Mutations in a minibinder designed against a Gracilibacillus N-acetyltransferase

The target was UDP-4-amino-4,6-dideoxy-N-acetyl-beta-L-altrosamine N-acetyltransferase from Gracilibacillus.

Target sequence: MTDSFLRKMKETDLEQVLAWRNSEPIKRYMYTDKDITWQEHVNWYEKVSTDSDHDVFIYIQHGKPIGLVQFFDKQKQHQRCFWGFYIGELHVPKGSGTNMATLAINHIFDQRVRKICAEVIETNRTSLHFHQKLGFKVEGTLRQHIMKEDQYYNVWALGLLKEDWKGGSR

Starting binder sequence: SAPPTDEERAEIARELEALGLRLSNAALERLLEYFRKRGLLTSSQHFRVWRRVRRAKGESPADADARDYRRQ

Co-folded model of the target and the binder:
Amino acid sequence: MTDSFLRKMKETDLEQVLAWRNSEPIKRYMYTDKDITWQEHVNWYEKVSTDSDHDVFIYIQHGKPIGLVQFFDKQKQHQRCFWGFYIGELHVPKGSGTNMATLAINHIFDQRVRKICAEVIETNRTSLHFHQKLGFKVEGTLRQHIMKEDQYYNVWALGLLKEDWKGGSR
Amino acid sequence: SAPPTDEERAEIARELEALGLRLSNAALERLLEYFRKRGLLTSSQHFRVWRRVRRAKGESPADADARDYRRQ
């Protein structure tokens, strides 16, 4: 019996996901540094909910939604995709992020994916450390890759191969 | 001044869906937001009316900036 799981995002999650997305801890590390309007959020969900190559999952723990994981930019011929995620709730049990990530990685590696890619802005060192603990390797630095608040930032390019994943079987 | 019941919101949603077929998308957007902000529609009802009207008009999902939801 599991007290935690991933499920597909539903329309009843729209308010919660927008509240998380616009919260300062989450917004700080998004590619765009603006608040998202309700209509922009509706437009996004309409598009992704009909796109079979874009997964948006809600992480449920003890019956409560606490985080979000998505997979995107799927390249079927290369069995490769990107992911992004966050814990939206402020007060969660220790290890919630690792458990969410483990469930997500196990899921996607069962879906004819062999490599997960990630990008981490240089100022988000917590995320870099977290990815490395999961087994991701730094594959390069994308120099001056994004602009936020009129400054350019480097981005770490990270990858995890299915063959190197030891997640939930250890 | 009592908030609408779930049944009243559902009837409003059906009426807005029918009206929306005769509105521009910009007008529908403003109308749905007006009703949502006042509690006359739930957020889920706003989304369902928007989607249903656009589908009934034969329109593809609106463009969205994927970067708005990609975390670094």

All structures and binding effects reported here were computed, and none was measured.

The first candidate carried E33A in the binder's second helix, and its predicted binding worsened. E33 had only grazed target W38, and the mutant could not be placed reliably on the target, so the contacts did not explain the loss. The starting design remained the template, the best design so far and the basis for the next candidate.

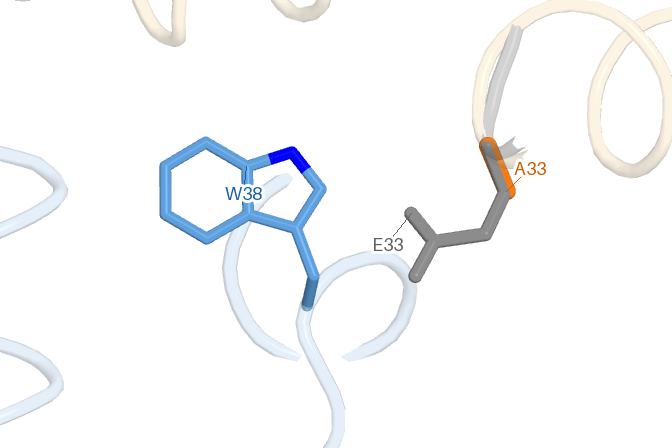
E33A overlaid on the template's pose near target W38, with the old side chain gray, the new one orange and the target's residues blue. In every panel, a dashed line is a polar contact in that particular model; some don't hold up in repeat predictions, and the text doesn't count them.

F47R, in the third helix, probably impaired binding severely. F47 had rested against target E11, L14, V42 and Y45, and no dependable pose emerged with arginine. This largely nonpolar patch presumably suited an aromatic ring better than a charged group, despite the nearby glutamate.

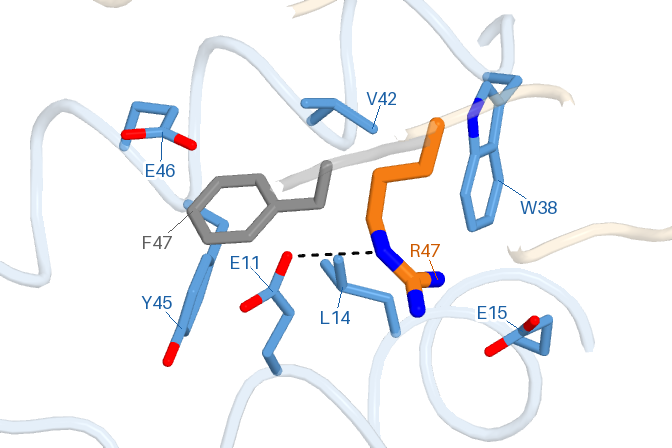
F47R with target E11, L14, V42 and Y45.

Given F47R+R54N, the candidate was expected to fall far short of the template in binding. Besides the ring, it gave up the arginine that had formed a salt bridge with target E46, and its placement was uncertain. Because F47R was already very damaging alone, the effect of R54N could not be judged.

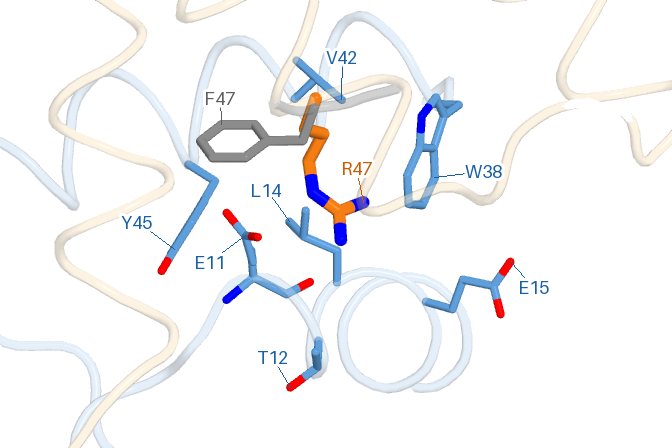
F47R overlaid on the template's pose, with target E11, L14, V42 and Y45.

After S43F+D68N, predicted affinity was lower. Binder S43, in the third helix, had hydrogen-bonded to target E15, while D68, in the binder's C-terminal loop, had a hydrogen bond to target T32 and a salt bridge with target K34. Phenylalanine lacks the hydroxyl and asparagine the charge, so either mutation could have been responsible; no reliable model distinguished them.

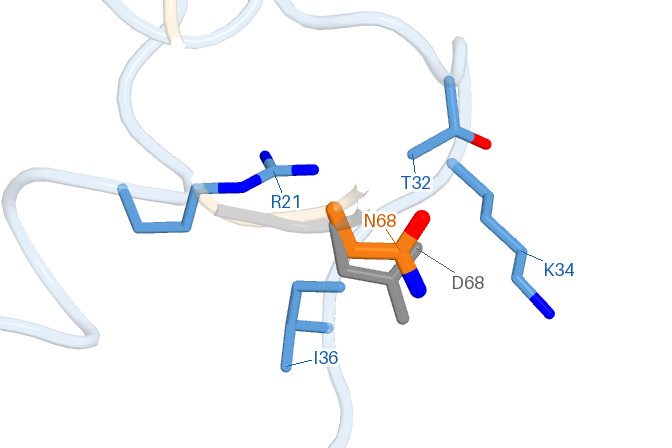
D68N with target R21, T32, K34 and I36.

With W50Y+A62P in the binder, modelled binding improved. In the third helix, W50 had leaned on target V42; Y50 kept that contact, reached target Q39 and hydrogen-bonded to target N43. In the loop, P62 retained alanine's contact with target N43 and took over the contact with target E46 from binder P61. Tyrosine may have suited a nonpolar spot bordered by amides, and proline may have stiffened the loop, but their contributions were not separated. This candidate became the template.

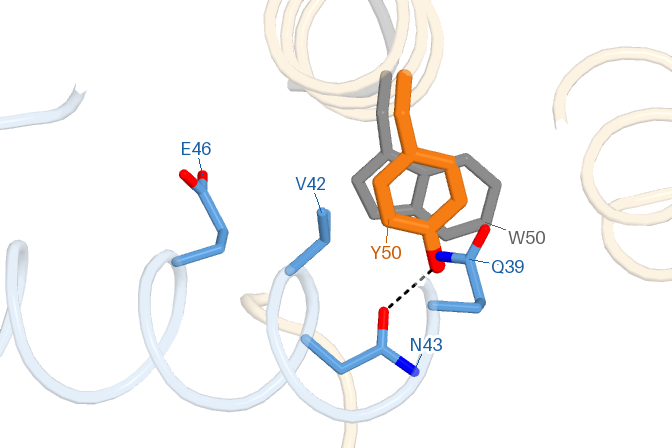
W50Y with target Q39, V42, N43 and E46.

R70N+R71E was predicted to impair binding greatly. Near the binder's C terminus, R70 had lain against target Y31 and F72, with a backbone hydrogen bond to Y31 and a salt bridge to target D73. R71 had contacted target Y29, M30 and Y86. The candidate had no trustworthy pose, but long, cationic side chains plausibly fitted this aromatic surface better than shorter neutral or acidic ones.

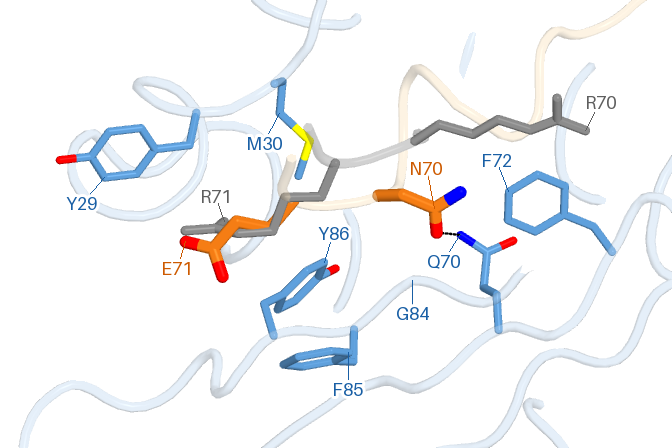
R70N+R71E with target Y29, M30, F72 and Y86.

Given Y50N+R71E, the candidate was expected to bind far more weakly than the template. It lost both the ring that had covered target Q39 and V42 and the arginine beside target Y29, M30 and Y86, and could not be positioned with confidence. R71E was shared with the preceding candidate, which cast suspicion on the charge reversal without isolating it.

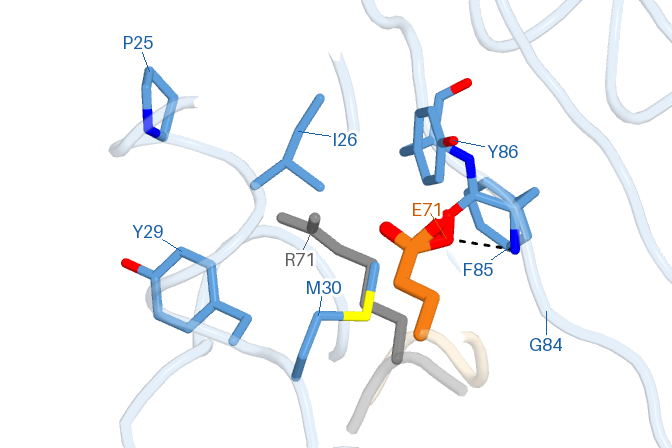
R71E with target I26, Y29, M30 and Y86.

After F47L+Y69F, computed affinity was much lower. In the binder's loop, Y69 had nestled among target R21, I36, H41 and W44 and hydrogen-bonded to H41. Phenylalanine removed its hydroxyl, while leucine at position 47 offered a smaller, nonaromatic surface to target L14, V42 and Y45. No pose was secure and the blame could not be divided, but keeping both residues hydrophobic was apparently not enough.

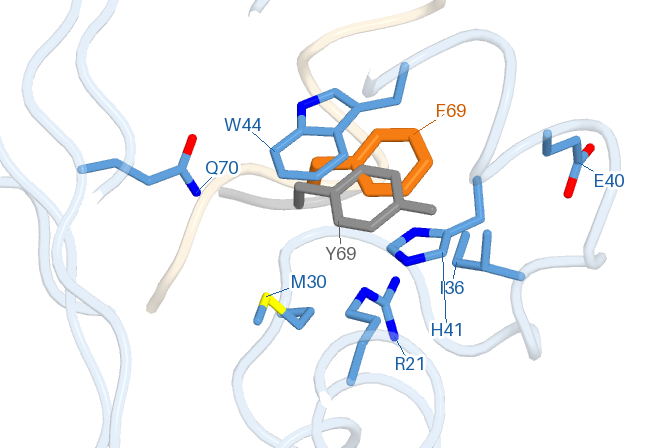
Y69F with target R21, I36, H41 and W44.

With H46Y in the binder's third helix, predicted binding improved. Histidine had hydrogen-bonded to target W38 and Q39 but packed only against W38. Tyrosine kept the bond to Q39 and spread across target W38, Q39 and V42, suggesting that broader coverage outweighed the lost bond. Elsewhere, binder R36 and R54 gained salt bridges with target E15 and E46, respectively, while binder R51 and R55 lost theirs with target E11 and E46, and binder F47 lost contact with target V42. H46Y was carried forward.

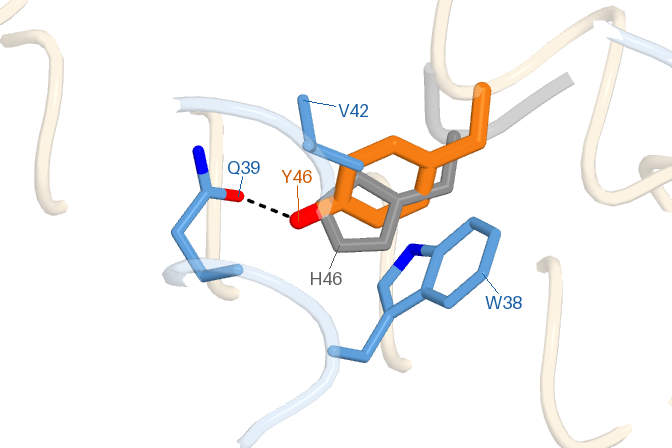
H46Y with target W38, Q39 and V42.

Y46F+D63L probably weakened binding sharply, according to the prediction. Phenylalanine kept a ring at position 46 but had no hydroxyl to offer target Q39, and leucine replaced a loop aspartate that had scarcely reached target N43. Loss of the hydrogen bond was a plausible cause, although without a reliable pose an effect on the loop could not be excluded.

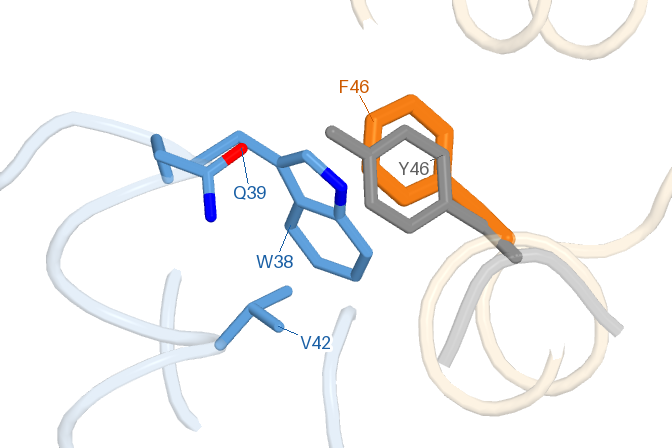
Y46F with target W38, Q39 and V42.

Given Y46P+A64D, the candidate was expected to trail the template in binding by a wide margin. Proline removed the ring that had spanned target W38, Q39 and V42, and may have distorted the third helix. Aspartate put a charge where the binder's small A64 had met target W44. Either could have accounted for the loss, and the bound arrangement remained unresolved.

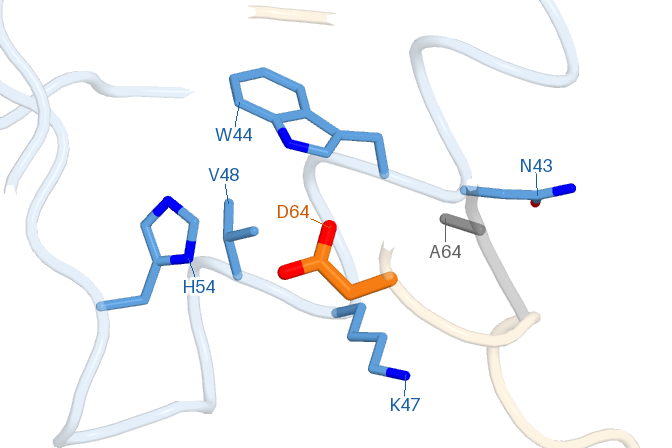
A64D with target N43, W44 and K47.

After E59L+S60P, predicted affinity was higher. Neither loop position touched the target consistently, before or after mutation, so direct contacts did not explain the gain. Elsewhere, binder F47 regained target V42, and binder R51 formed a salt bridge with target E46 and a hydrogen bond to target S49, while binder R54 lost its bridge to E46. The pair may have acted by reshaping or stiffening the loop after the third helix. Both mutations entered the template.

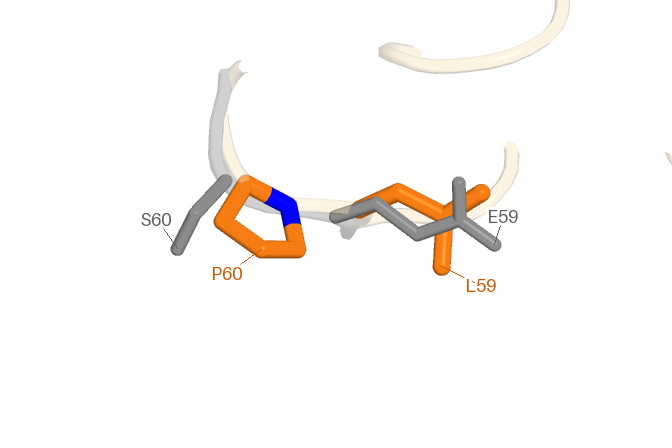
E59L+S60P, with no target residue close enough to be drawn.

With Y50S+R67M in the binder, modelled binding worsened considerably. In the template, Y50 had hydrogen-bonded to target Q39 and N43 and pressed against target Q39 and V42; serine merely brushed the latter pair. Binder F47 also lost target V42, and binder R51 its bonds to target E46 and S49, although polar contacts appeared elsewhere. M67 preserved arginine's contact with target Y31, making position 50 the likelier, though unproven, source of the loss.

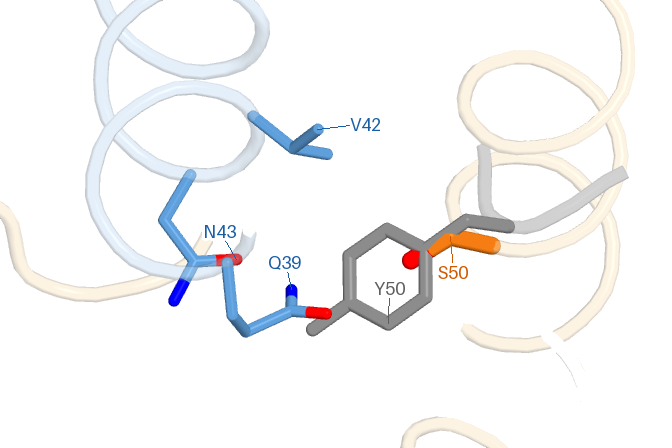
Y50S with target Q39, V42 and N43.

F47E+R55E was predicted to impair binding severely. One glutamate replaced the ring on the nonpolar patch flanked by target E11 and E46, and the other replaced a third-helix arginine paired with E46. No convincing pose was found, but lost packing and repulsion between acidic groups were both reasonable explanations.

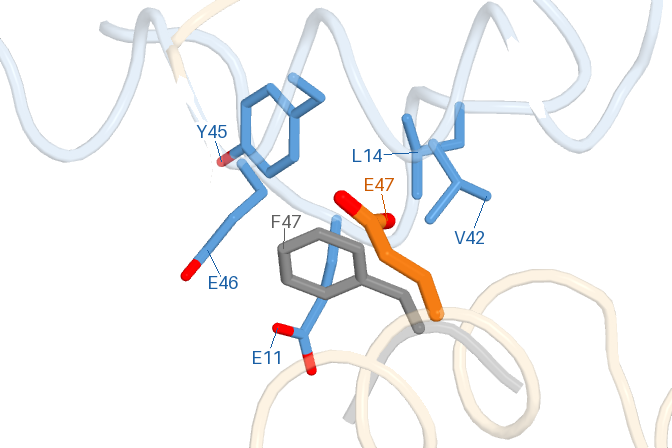
F47E overlaid on the template's pose, with target E11, L14, V42, Y45 and E46.

Given Y50T, the candidate was expected to fall far below the template in binding. Threonine still touched target V42 but made no hydrogen bond to target Q39 or N43, and binder F47 and R51 lost the same contacts as with Y50S+R67M. New salt bridges from binder R54 to target E46 and from binder D68 to target K34 did not compensate. This single mutation isolated position 50 and suggested that a hydroxyl on a short side chain could not replace tyrosine's reach and aromatic surface.

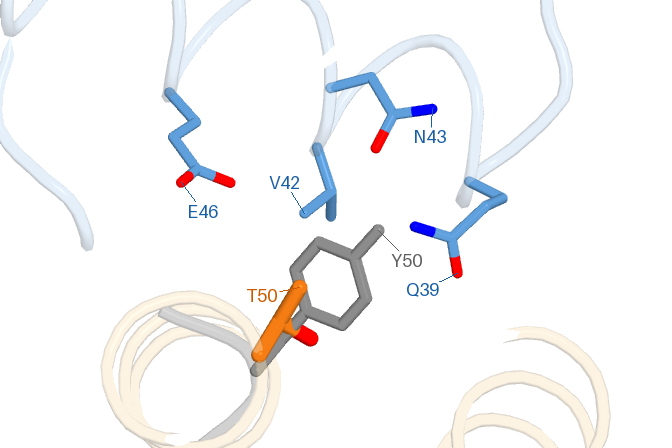
Y50T with target Q39, V42, N43 and E46.

After R36Y+D68E, computed affinity was far lower. In the second helix, Y36 stayed against target W38, but arginine's salt bridge with target E15 became a hydrogen bond. E68 gained a salt bridge with target K34 while losing aspartate's hydrogen bond to target T32. Binder S43 lost its bond to target E15, and binder R70 and R71 lost theirs to the target backbone at Y31 and I26. The longer acid may have displaced the binder's tail, but its effect could not be separated from that of R36Y.

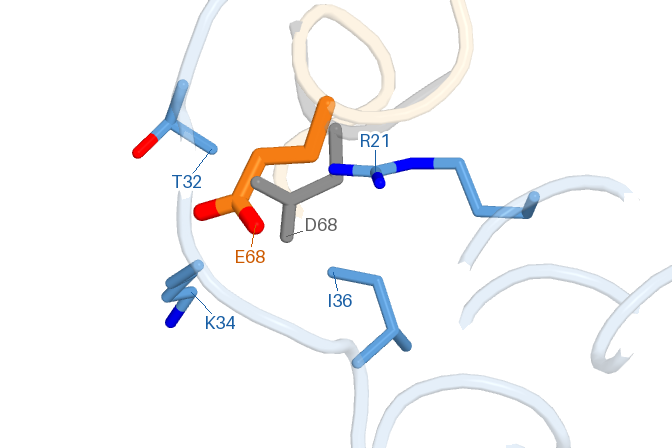
D68E with target R21, T32, K34 and I36.

The best design overall therefore carried H46Y+W50Y+E59L+S60P+A62P. It was predicted to bind far better than the starting design, and its interface was modelled with confidence.

Final binder sequence: SAPPTDEERAEIARELEALGLRLSNAALERLLEYFRKRGLLTSSQYFRVYRRVRRAKGLPPPDADARDYRRQ

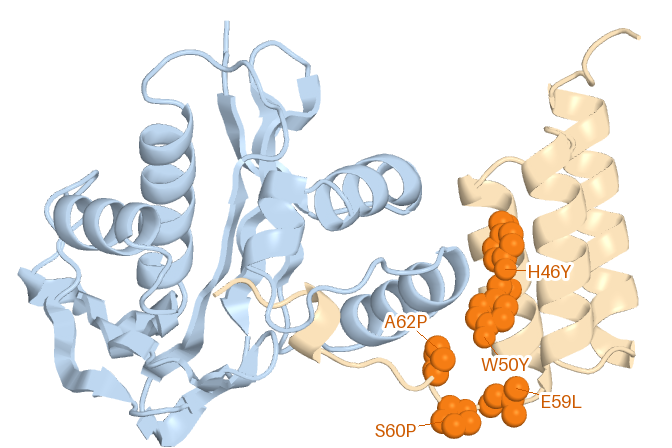
The whole final complex, with the target pale blue, the binder pale orange and the side chains that differ from the start as orange spheres.

Taken together, the predictions favored an aromatic face on the binder's third helix: phenylalanine at 47 against target L14, V42 and Y45, and tyrosines at 46 and 50 to cover target W38, Q39 and V42 while hydrogen-bonding to target Q39 and N43. Around this face, binder arginines at 36, 48, 51 and 55 complemented target E11, E15 and E46, and binder S43 bonded to E15. In the loop, the favored design had L59, P60 and P62, a small A64 against target W44, D68 and Y69 bonding to target T32 and H41, and R70, R71 and Q72 lying along target Y29 to Y31. The clearest changes to avoid, each tested alone, were arginine at binder position 47, threonine at 50 and, less severely, alanine at 33. On the weaker evidence of paired mutations, the predictions also disfavored removing the hydroxyl at 46 or 69, altering D68, and placing acidic residues at 47, 55, 64 or 71.